A minibinder against a Chloroflexota VOC domain protein

The target was a VOC domain-containing protein from a Chloroflexota bacterium, and the sequence used may be just one domain of it.

Target sequence: MIKAVSALRLAVADVERSLNFYKQLGFQEIPGDGPAREVRSNWFRIRLEKRESERGSTGLRVCISVDDVDDYAKHLKSKRIRISREAAGKSEELVIADPDGYSLLFFATKGIAQKGEASHRPRS

The starting binder, a 91-residue minibinder, had this sequence: SNVKYSITMLSESEENGRPMVMVSFTASEDRVDEIEERIERLNDEAKERGADAGLKVRIEVDGKIISQFGVEFKNEDTMLDFVSEVVEVLQ

A model of the two together, with the target as the first chain:
Amino acid sequence: MIKAVSALRLAVADVERSLNFYKQLGFQEIPGDGPAREVRSNWFRIRLEKRESERGSTGLRVCISVDDVDDYAKHLKSKRIRISREAAGKSEELVIADPDGYSLLFFATKGIAQKGEASHRPRS
Amino acid sequence: SNVKYSITMLSESEENGRPMVMVSFTASEDRVDEIEERIERLNDEAKERGADAGLKVRIEVDGKIISQFGVEFKNEDTMLDFVSEVVEVLQ
């Protein structure tokens, strides 16, 4: 049985651009001096490697918990990151694309979804 | 519904050298949110005893979801109590 997936290696067109994007999301840079760079949120790591022609799978989605979806949406908007909202039962989730089109989803499993608000895609 | 799970306990995490638990599981889509909520409540209770806030990550590939929760503790006793409670959730 797989024990865990503690890291991803993402093929990106521009390592510095991707590094800055993930730092805007709240990841912290892991110090290093190689051409590949690495970021971390808690125990989860993303290694950013320059690749010229590879594309991420459209079936891959990384879903990361946040404390509060609405607060995190405000954070992303303050960084001018385009977000979508998707219904997940009684709660909402935020979906973004990284600079290379990799899908990221942010969710919370308590508190915020108590009213069962309807799904919408805020573009205001 | 069948829950397949793995619990890994470390005395010293790679990140901070502290006691750590990683919980990984697969379940039917209708059970994933329930199980994650129960584990999060256990984490909230354990914070009063020295647990950090944990992180939930799901990896979704071709419709299959691996749900994961990782958390560090300041002491092993709190970690062991947390693990025994999580096992009950995953039964």
């Amino acid at each position: 049985m797989i024990k865990a997936v503690s890291a991803l290696r993402l093929a990106v067109a521009d390592v510095e651009r991707s590094l800055n994007f993930y730092k805007q999301l709240g990841f912290q840079e892991i110090p290093g001096d190689g051409p590949a760079r690495e970021v971390r949120s808690n125990w989860f790591r993303i290694r950013l490697e320059k690749r010229e022609s590879e594309r991420g799978s459209t079936g891959l989605r990384v879903c990361i918990s946040v404390d509060d979806v609405d607060d995190y949406a405000k954070h992303l908007k303050s960084k001018r990151i385009r977000i979508s909202r998707e219904a997940a039962g009684k709660s909402e989730e935020l979906v973004i694309a990284d600079p290379d089109g990799y899908s990221l989803l942010f969710f919370a499993t308590k508190g915020i979804a108590q009213k069962g608000e309807a799904s919408h895609r805020p573009r205001s | 519904s069948n829950v397949k799970y793995s619990i890994t306990m470390l005395s010293e995490s790679e990140e901070n050298g502290r006691p750590m638990v990683m919980v990984s599981f697969t379940a039917s889509e209708d059970r994933v949110d329930e199980i994650e909520e129960r584990i999060e409540r256990l984490n909230d209770e354990a914070k009063e005893r020295g647990a950090d806030a944990g992180l939930k990550v799901r990896i979704e590939v071709d419709g299959k979801i691996i749900s994961q929760f990782g958390v560090e503790f300041k002491n092993e006793d709190t970690m062991l109590d947390f693990v025994s409670e999580v096992v009950e959730v995953l039964q």

The site centred on the target strand running from Arg61 to Ser65, which paired backbone to backbone with the binder's third strand. Around it lay the target's Trp43 and Phe44, its N-terminal residues Lys3 to Val5, and Phe107 and Thr109. Every structure and every effect on binding described here was computed, and none was measured. Replacements were always made in the binder, and each mutant was built on the running best and compared with it.

1. Ala53Gln changed a binder loop residue whose backbone was hydrogen-bonded to the target's Asn42. The model estimated that it diminished binding. The mutant could not be placed on the target with confidence, so there were no new contacts to read. A backbone hydrogen bond does not need any particular side chain, but the longer glutamine may have disturbed the loop that presented it.

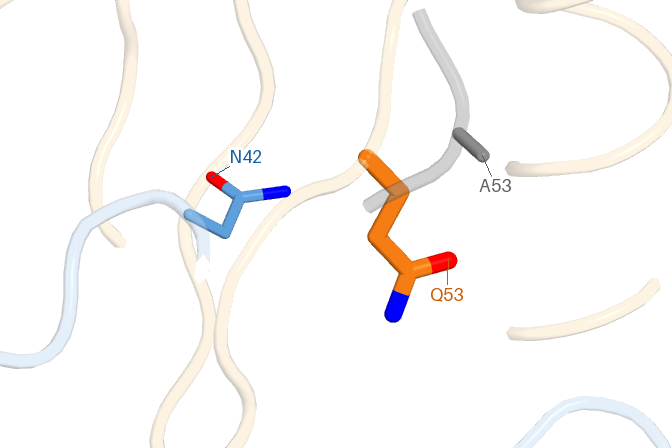
Ala53Gln is laid onto the earlier design's pose near target Asn42, with the old side chain gray, the new one orange and target residues blue. The close-ups each come from a single predicted structure, whose polar contacts are dashed; the description keeps to bonds found in a majority of the models.

2. Glu40Leu, in the binder's first helix, replaced a glutamate that was hydrogen-bonded to the target's Thr109. Scoring suggested poorer binding, and no reliable pose emerged. With target Lys110 also nearby, this spot may suit an acidic side chain better than a hydrocarbon, though the result could not be pinned on the hydrogen bond itself.

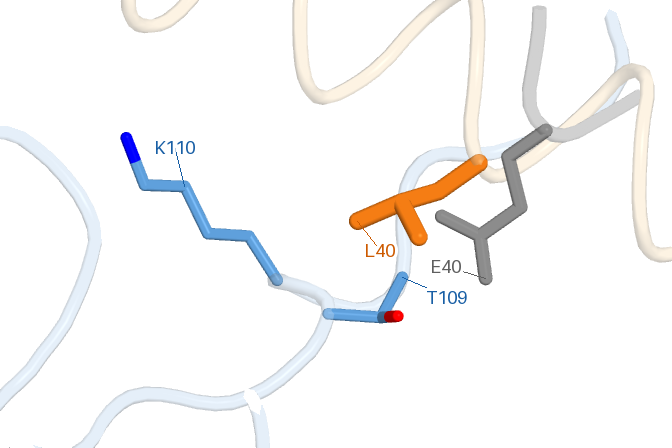
Glu40Leu is shown with target Thr109 and Lys110.

3. Glu15Asp shortened a binder loop side chain that rested against the target's Arg40. The variant's predicted grip was about as tight as before. The aspartate kept that contact and added a salt bridge to Arg40, while binder Leu55 picked up target Ser41. Exposed charge pairs compete with water, which may be why this one bought so little. The starting design remained the running best.

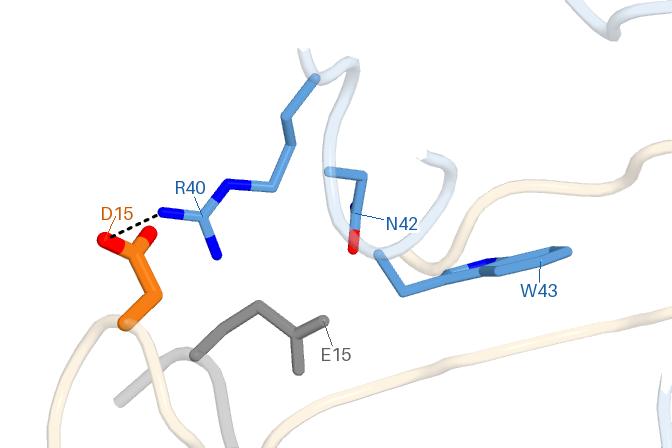
Glu15Asp is shown with target Arg40, Asn42 and Trp43.

4. Glu60Ala trimmed a third-strand residue that both paired with the backbone of the target's Arg61 and packed against it. Introducing the alanine lowered the predicted affinity and left the binding mode uncertain. Alanine can make the same backbone bond, so the likelier losses were the side-chain packing and a negative charge beside the arginine.

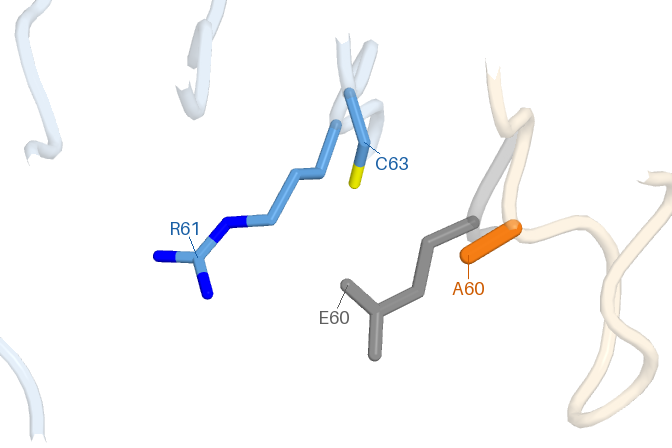
Glu60Ala is shown with target Arg61 and Cys63.

5. Lys56Asn altered another third-strand position. The lysine had made backbone hydrogen bonds to the target's Ser65, lain against Ser65 and Phe107, and hydrogen-bonded to Thr109. Modelled affinity increased, and this mutant became the running best. The asparagine kept the backbone bonds and the Phe107 contact, while binder Arg41 gained a contact with target Glu117. Both this position and binder Glu40 lost their hydrogen bonds to Thr109, so those were apparently dispensable. A short, neutral side chain may sit more easily here than a flexible, charged one.

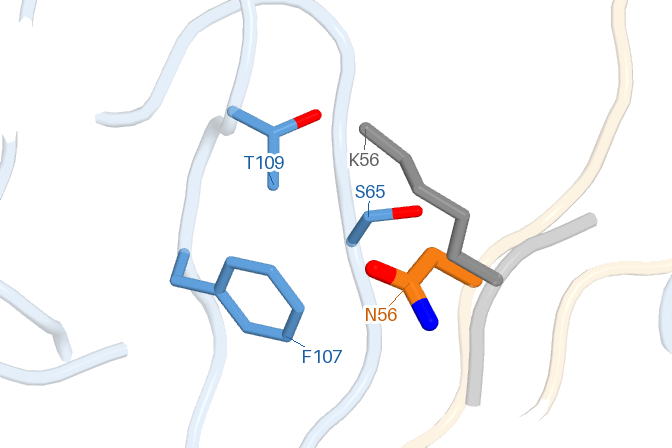
Lys56Asn is shown with target Ser65, Phe107 and Thr109.

6. Ala53Pro revisited the loop alanine, which by now only grazed the target's Asn42. With proline there, predicted binding went down sharply, and the model found no convincing pose. Proline restricts the backbone and lacks an amide hydrogen. Taken with the glutamine result, this suggested that the loop needed a small residue that left its conformation alone.

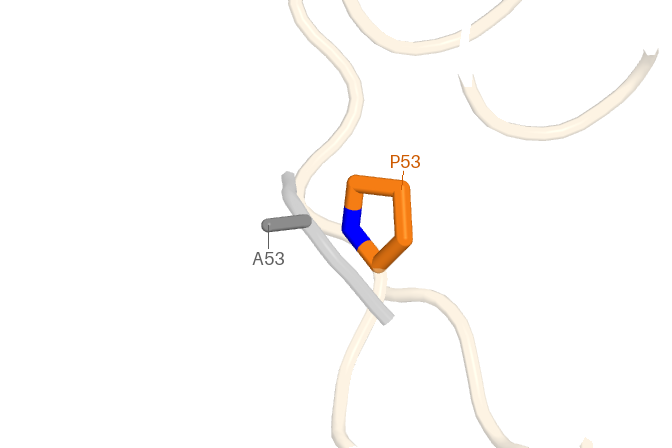
Ala53Pro is laid onto the earlier design's pose, with no target residue close enough to draw.

7. Leu55Ile + Gly70Ala changed the binder's third and fourth strands together. Leu55 had nestled against the target's Ser41, Asn42 and Trp43, with a backbone hydrogen bond to Trp43, and Gly70 had just brushed the same tryptophan. The model estimated a large loss of binding and gave no trustworthy placement. Either isoleucine's branch close to the backbone or alanine's added methyl could have crowded Trp43, and the pair could not tell us which.

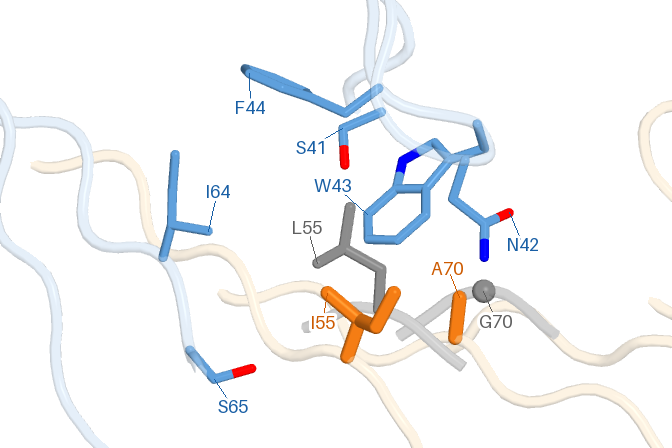
Leu55Ile + Gly70Ala is shown with target Ser41, Asn42, Trp43, Phe44, Ile64 and Ser65.

8. Met22Phe + Ile59Leu replaced a second-strand methionine lying on the target's Trp43 and a third-strand isoleucine lying on its Val62. Scoring suggested better binding, and both were carried forward. Phe22 reached target Ala4 as well as Trp43, and Leu59 touched target Val5 and Leu60 as well as Val62. Binder Thr8 also bonded to the backbone of target Lys3, and binder Arg58 regained a salt bridge to target Glu93, although the Arg41 contact with Glu117 went. Fuller coverage of the hydrophobic surface was a plausible cause, but neither replacement could be credited alone.

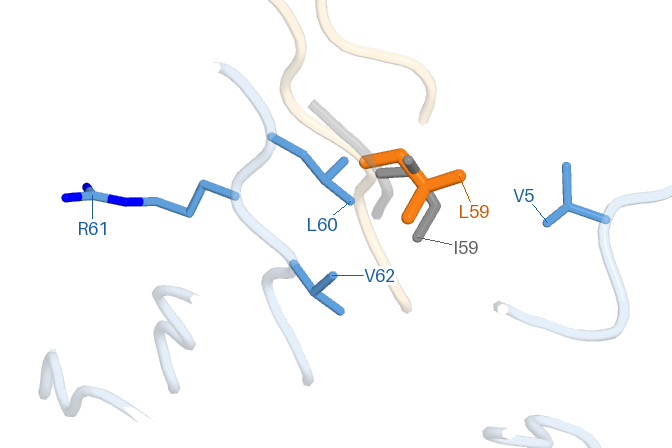
Ile59Leu is shown with target Val5, Leu60, Arg61 and Val62.

9. Ser24Ala + Gly54Leu involved two binder residues in only glancing contact, the serine with the target's Ala4 and the glycine with its Asn42. This variant's computed grip was much looser. Leu54 settled against Asn42, Ala24 stayed marginal, and binder Ser6 gained bonds to the target's N-terminal backbone. However, binder Ala53 lost a backbone bond to Asn42, binder Glu36 left target Phe107, and the bridge from Arg58 to Glu93 broke. The loop may have relied on glycine's flexibility, though the lost serine hydroxyl could also have mattered.

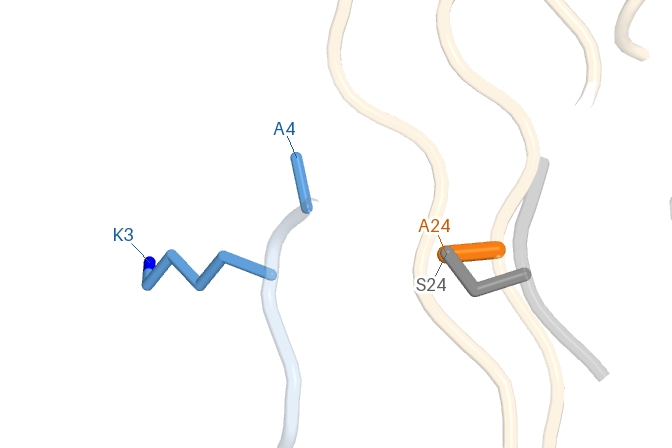
Ser24Ala is shown with target Lys3 and Ala4.

10. Arg58Leu removed a third-strand arginine that paired with the backbone of the target's Cys63, lay across Cys63 and Phe107, and formed the salt bridge to Glu93. Introducing leucine greatly lowered the predicted affinity. The backbone pairing and both packing contacts survived, but the salt bridge was gone. Binder Glu36 and Leu59 lost touch with target Phe107 and Leu60 respectively, while new contacts appeared on the target's C-terminal tail. Hydrophobic packing alone seemed a poor substitute for arginine's reach and charge.

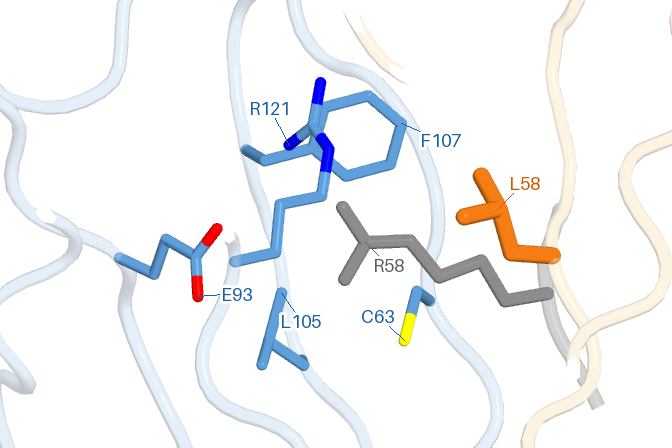
Arg58Leu is shown with target Cys63, Glu93, Leu105, Phe107 and Arg121.

11. Glu12Asp shortened a binder loop residue that had no lasting contact with the target. Predicted affinity was essentially maintained, and the running best stayed as it was. The aspartate made no consistent contact either, as one might expect when a like charge is swapped in away from the interface.

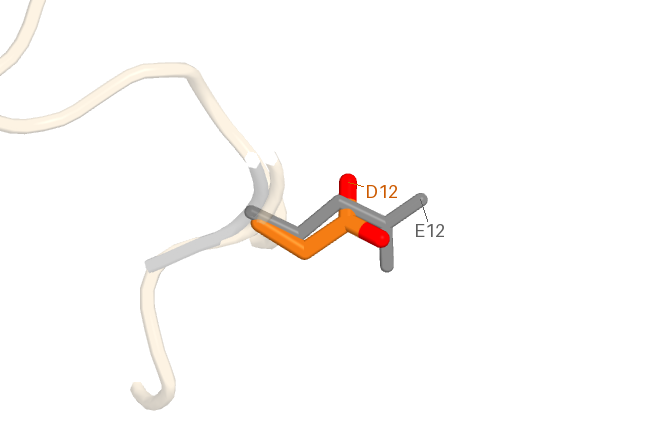
Glu12Asp is shown, with no target residue near enough to include.

12. Glu15Pro + Val61Leu replaced the loop glutamate, by then salt-bridged to the target's Arg40, and a third-strand valine that touched its Leu60. With both in place, predicted binding went up, giving a new running best. Pro15 no longer engaged the target steadily, whereas Leu61 covered target Gly59 as well as Leu60. As with the aspartate tried earlier, a salt bridge from position 15 seemed to count for little. The gain could have come from leucine's longer reach, from a stiffer loop, or from both.

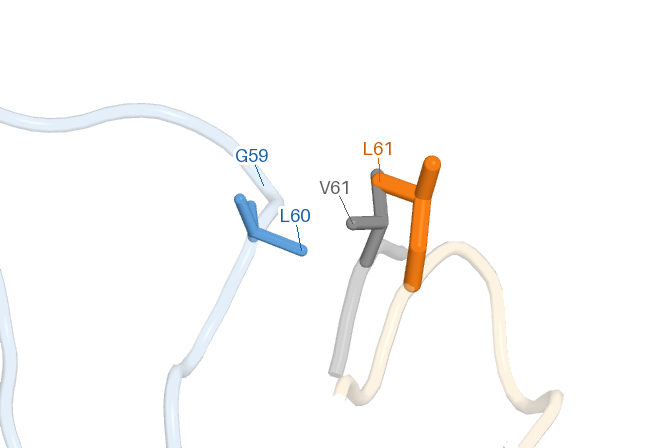
Val61Leu is shown with target Gly59 and Leu60.

13. Leu55Trp enlarged the binder residue that sat against the target's Asn42 and Trp43 and bonded to Trp43 through its backbone. The model estimated that this severely diminished binding, and it could not settle on a pose. The indole was probably too large for the space. With the earlier, confounded isoleucine result, this hinted at a niche closely fitted to leucine.

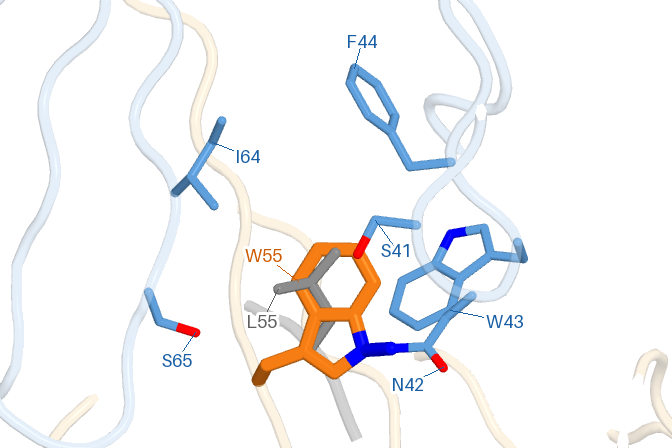
Leu55Trp is shown with target Ser41, Asn42, Trp43, Phe44, Ile64 and Ser65.

14. Glu45Leu changed a first-helix residue that only skimmed the target's Ser119. Scoring suggested better binding, and this mutant took over as the running best. The contacts did not explain it. Leu45 had no regular partner on the target, binder Ala53 lost its bond to target Asn42, and binder Arg58 lost both target Glu93 and Phe107. Leucine favors helices, so an effect on the binder's own fold was possible.

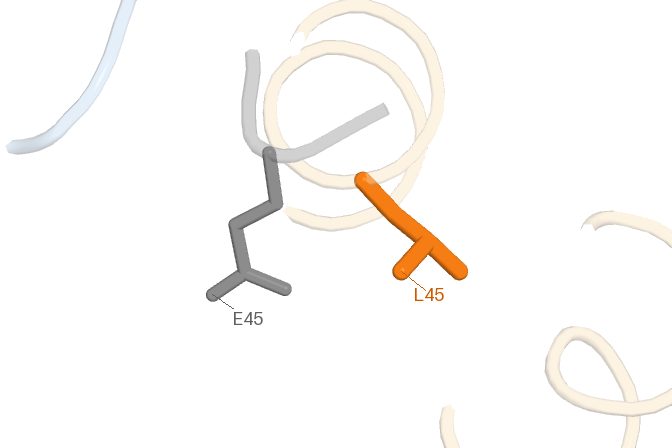
Glu45Leu is shown with the old binder laid onto the new pose and no target residue within drawing range.

15. Arg58Leu + Gly70Ala combined two replacements seen before. Arg58 now only paired with and rested on the target's Cys63, and Gly70 still lay at the edge of its Trp43. The variant's predicted grip was far looser, with no dependable pose. Arg58Leu had been costly alone and might account for this, so the effect of Gly70Ala remained unresolved. The Glu93 salt bridge was already absent, which hinted that the arginine offered more than that one interaction.

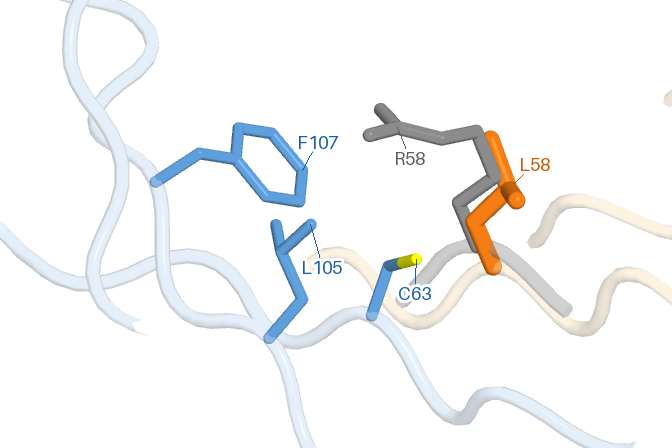
Arg58Leu is shown with target Cys63, Leu105 and Phe107.

16. Asp52Ile + Gly54Leu changed the loop leading into the binder's third strand. Asp52 had no persistent target contact, and Gly54 lightly touched the target's Ser65. Introducing the pair lowered the predicted affinity. Ile52 found no partner and Leu54 only grazed target Trp43, while binder Leu55 lost its backbone bond to that tryptophan and binder Val57 and Gln68 stopped packing on it. Contacts gained with target Arg40, Thr109 and Glu93 did not compensate. Both mutants containing Gly54Leu had now fared worse, consistent with a need for glycine, although it was never replaced alone.

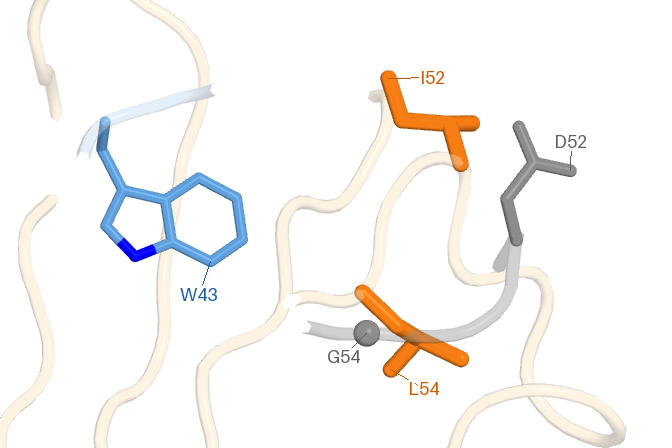
Asp52Ile + Gly54Leu is shown with target Trp43.

The best design overall was mutant 14, carrying Glu15Pro + Met22Phe + Glu45Leu + Lys56Asn + Ile59Leu + Val61Leu. It was predicted to bind far better than the starting design, with a confidently modelled interface.

Final sequence: SNVKYSITMLSESEPNGRPMVFVSFTASEDRVDEIEERIERLNDLAKERGADAGLNVRLELDGKIISQFGVEFKNEDTMLDFVSEVVEVLQ

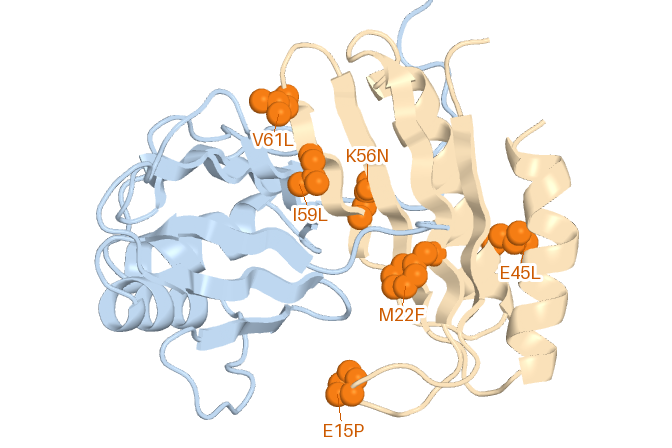
The whole final complex is shown with the target pale blue, the binder pale orange and the side chains that differ from the start as orange spheres.

For this target, the predictions favored a paired strand backed by well-fitted hydrophobic side chains. Binder positions 56, 58 and 60 carried the backbone pairing with target Ser65, Cys63 and Arg61, and did best as a short neutral asparagine, an arginine and a glutamate respectively. Binder Leu55, Val57, Met20, Phe22 and Gln68 gathered around target Trp43, while binder Leu59 and Leu61 covered target Val62, Leu60 and Gly59. Phenylalanine at 22 and leucine at 59 and 61 were favored, though only within paired replacements. Binder Ser6, Thr8 and Gln68 supplied hydrogen bonds to the target's N-terminal backbone. Away from the strand, glutamate was preferred at binder position 40, beside target Lys110, and leucine at 45 for reasons the contacts did not reveal.

The predictions argued against a bulky ring at binder position 55, leucine at 58 or 40, alanine at 60, and glutamine or proline at 53. More tentatively, they favored leaving Gly54 and Gly70 alone. Adding peripheral salt bridges looked less promising than preserving the strand pairing and the fit around target Trp43.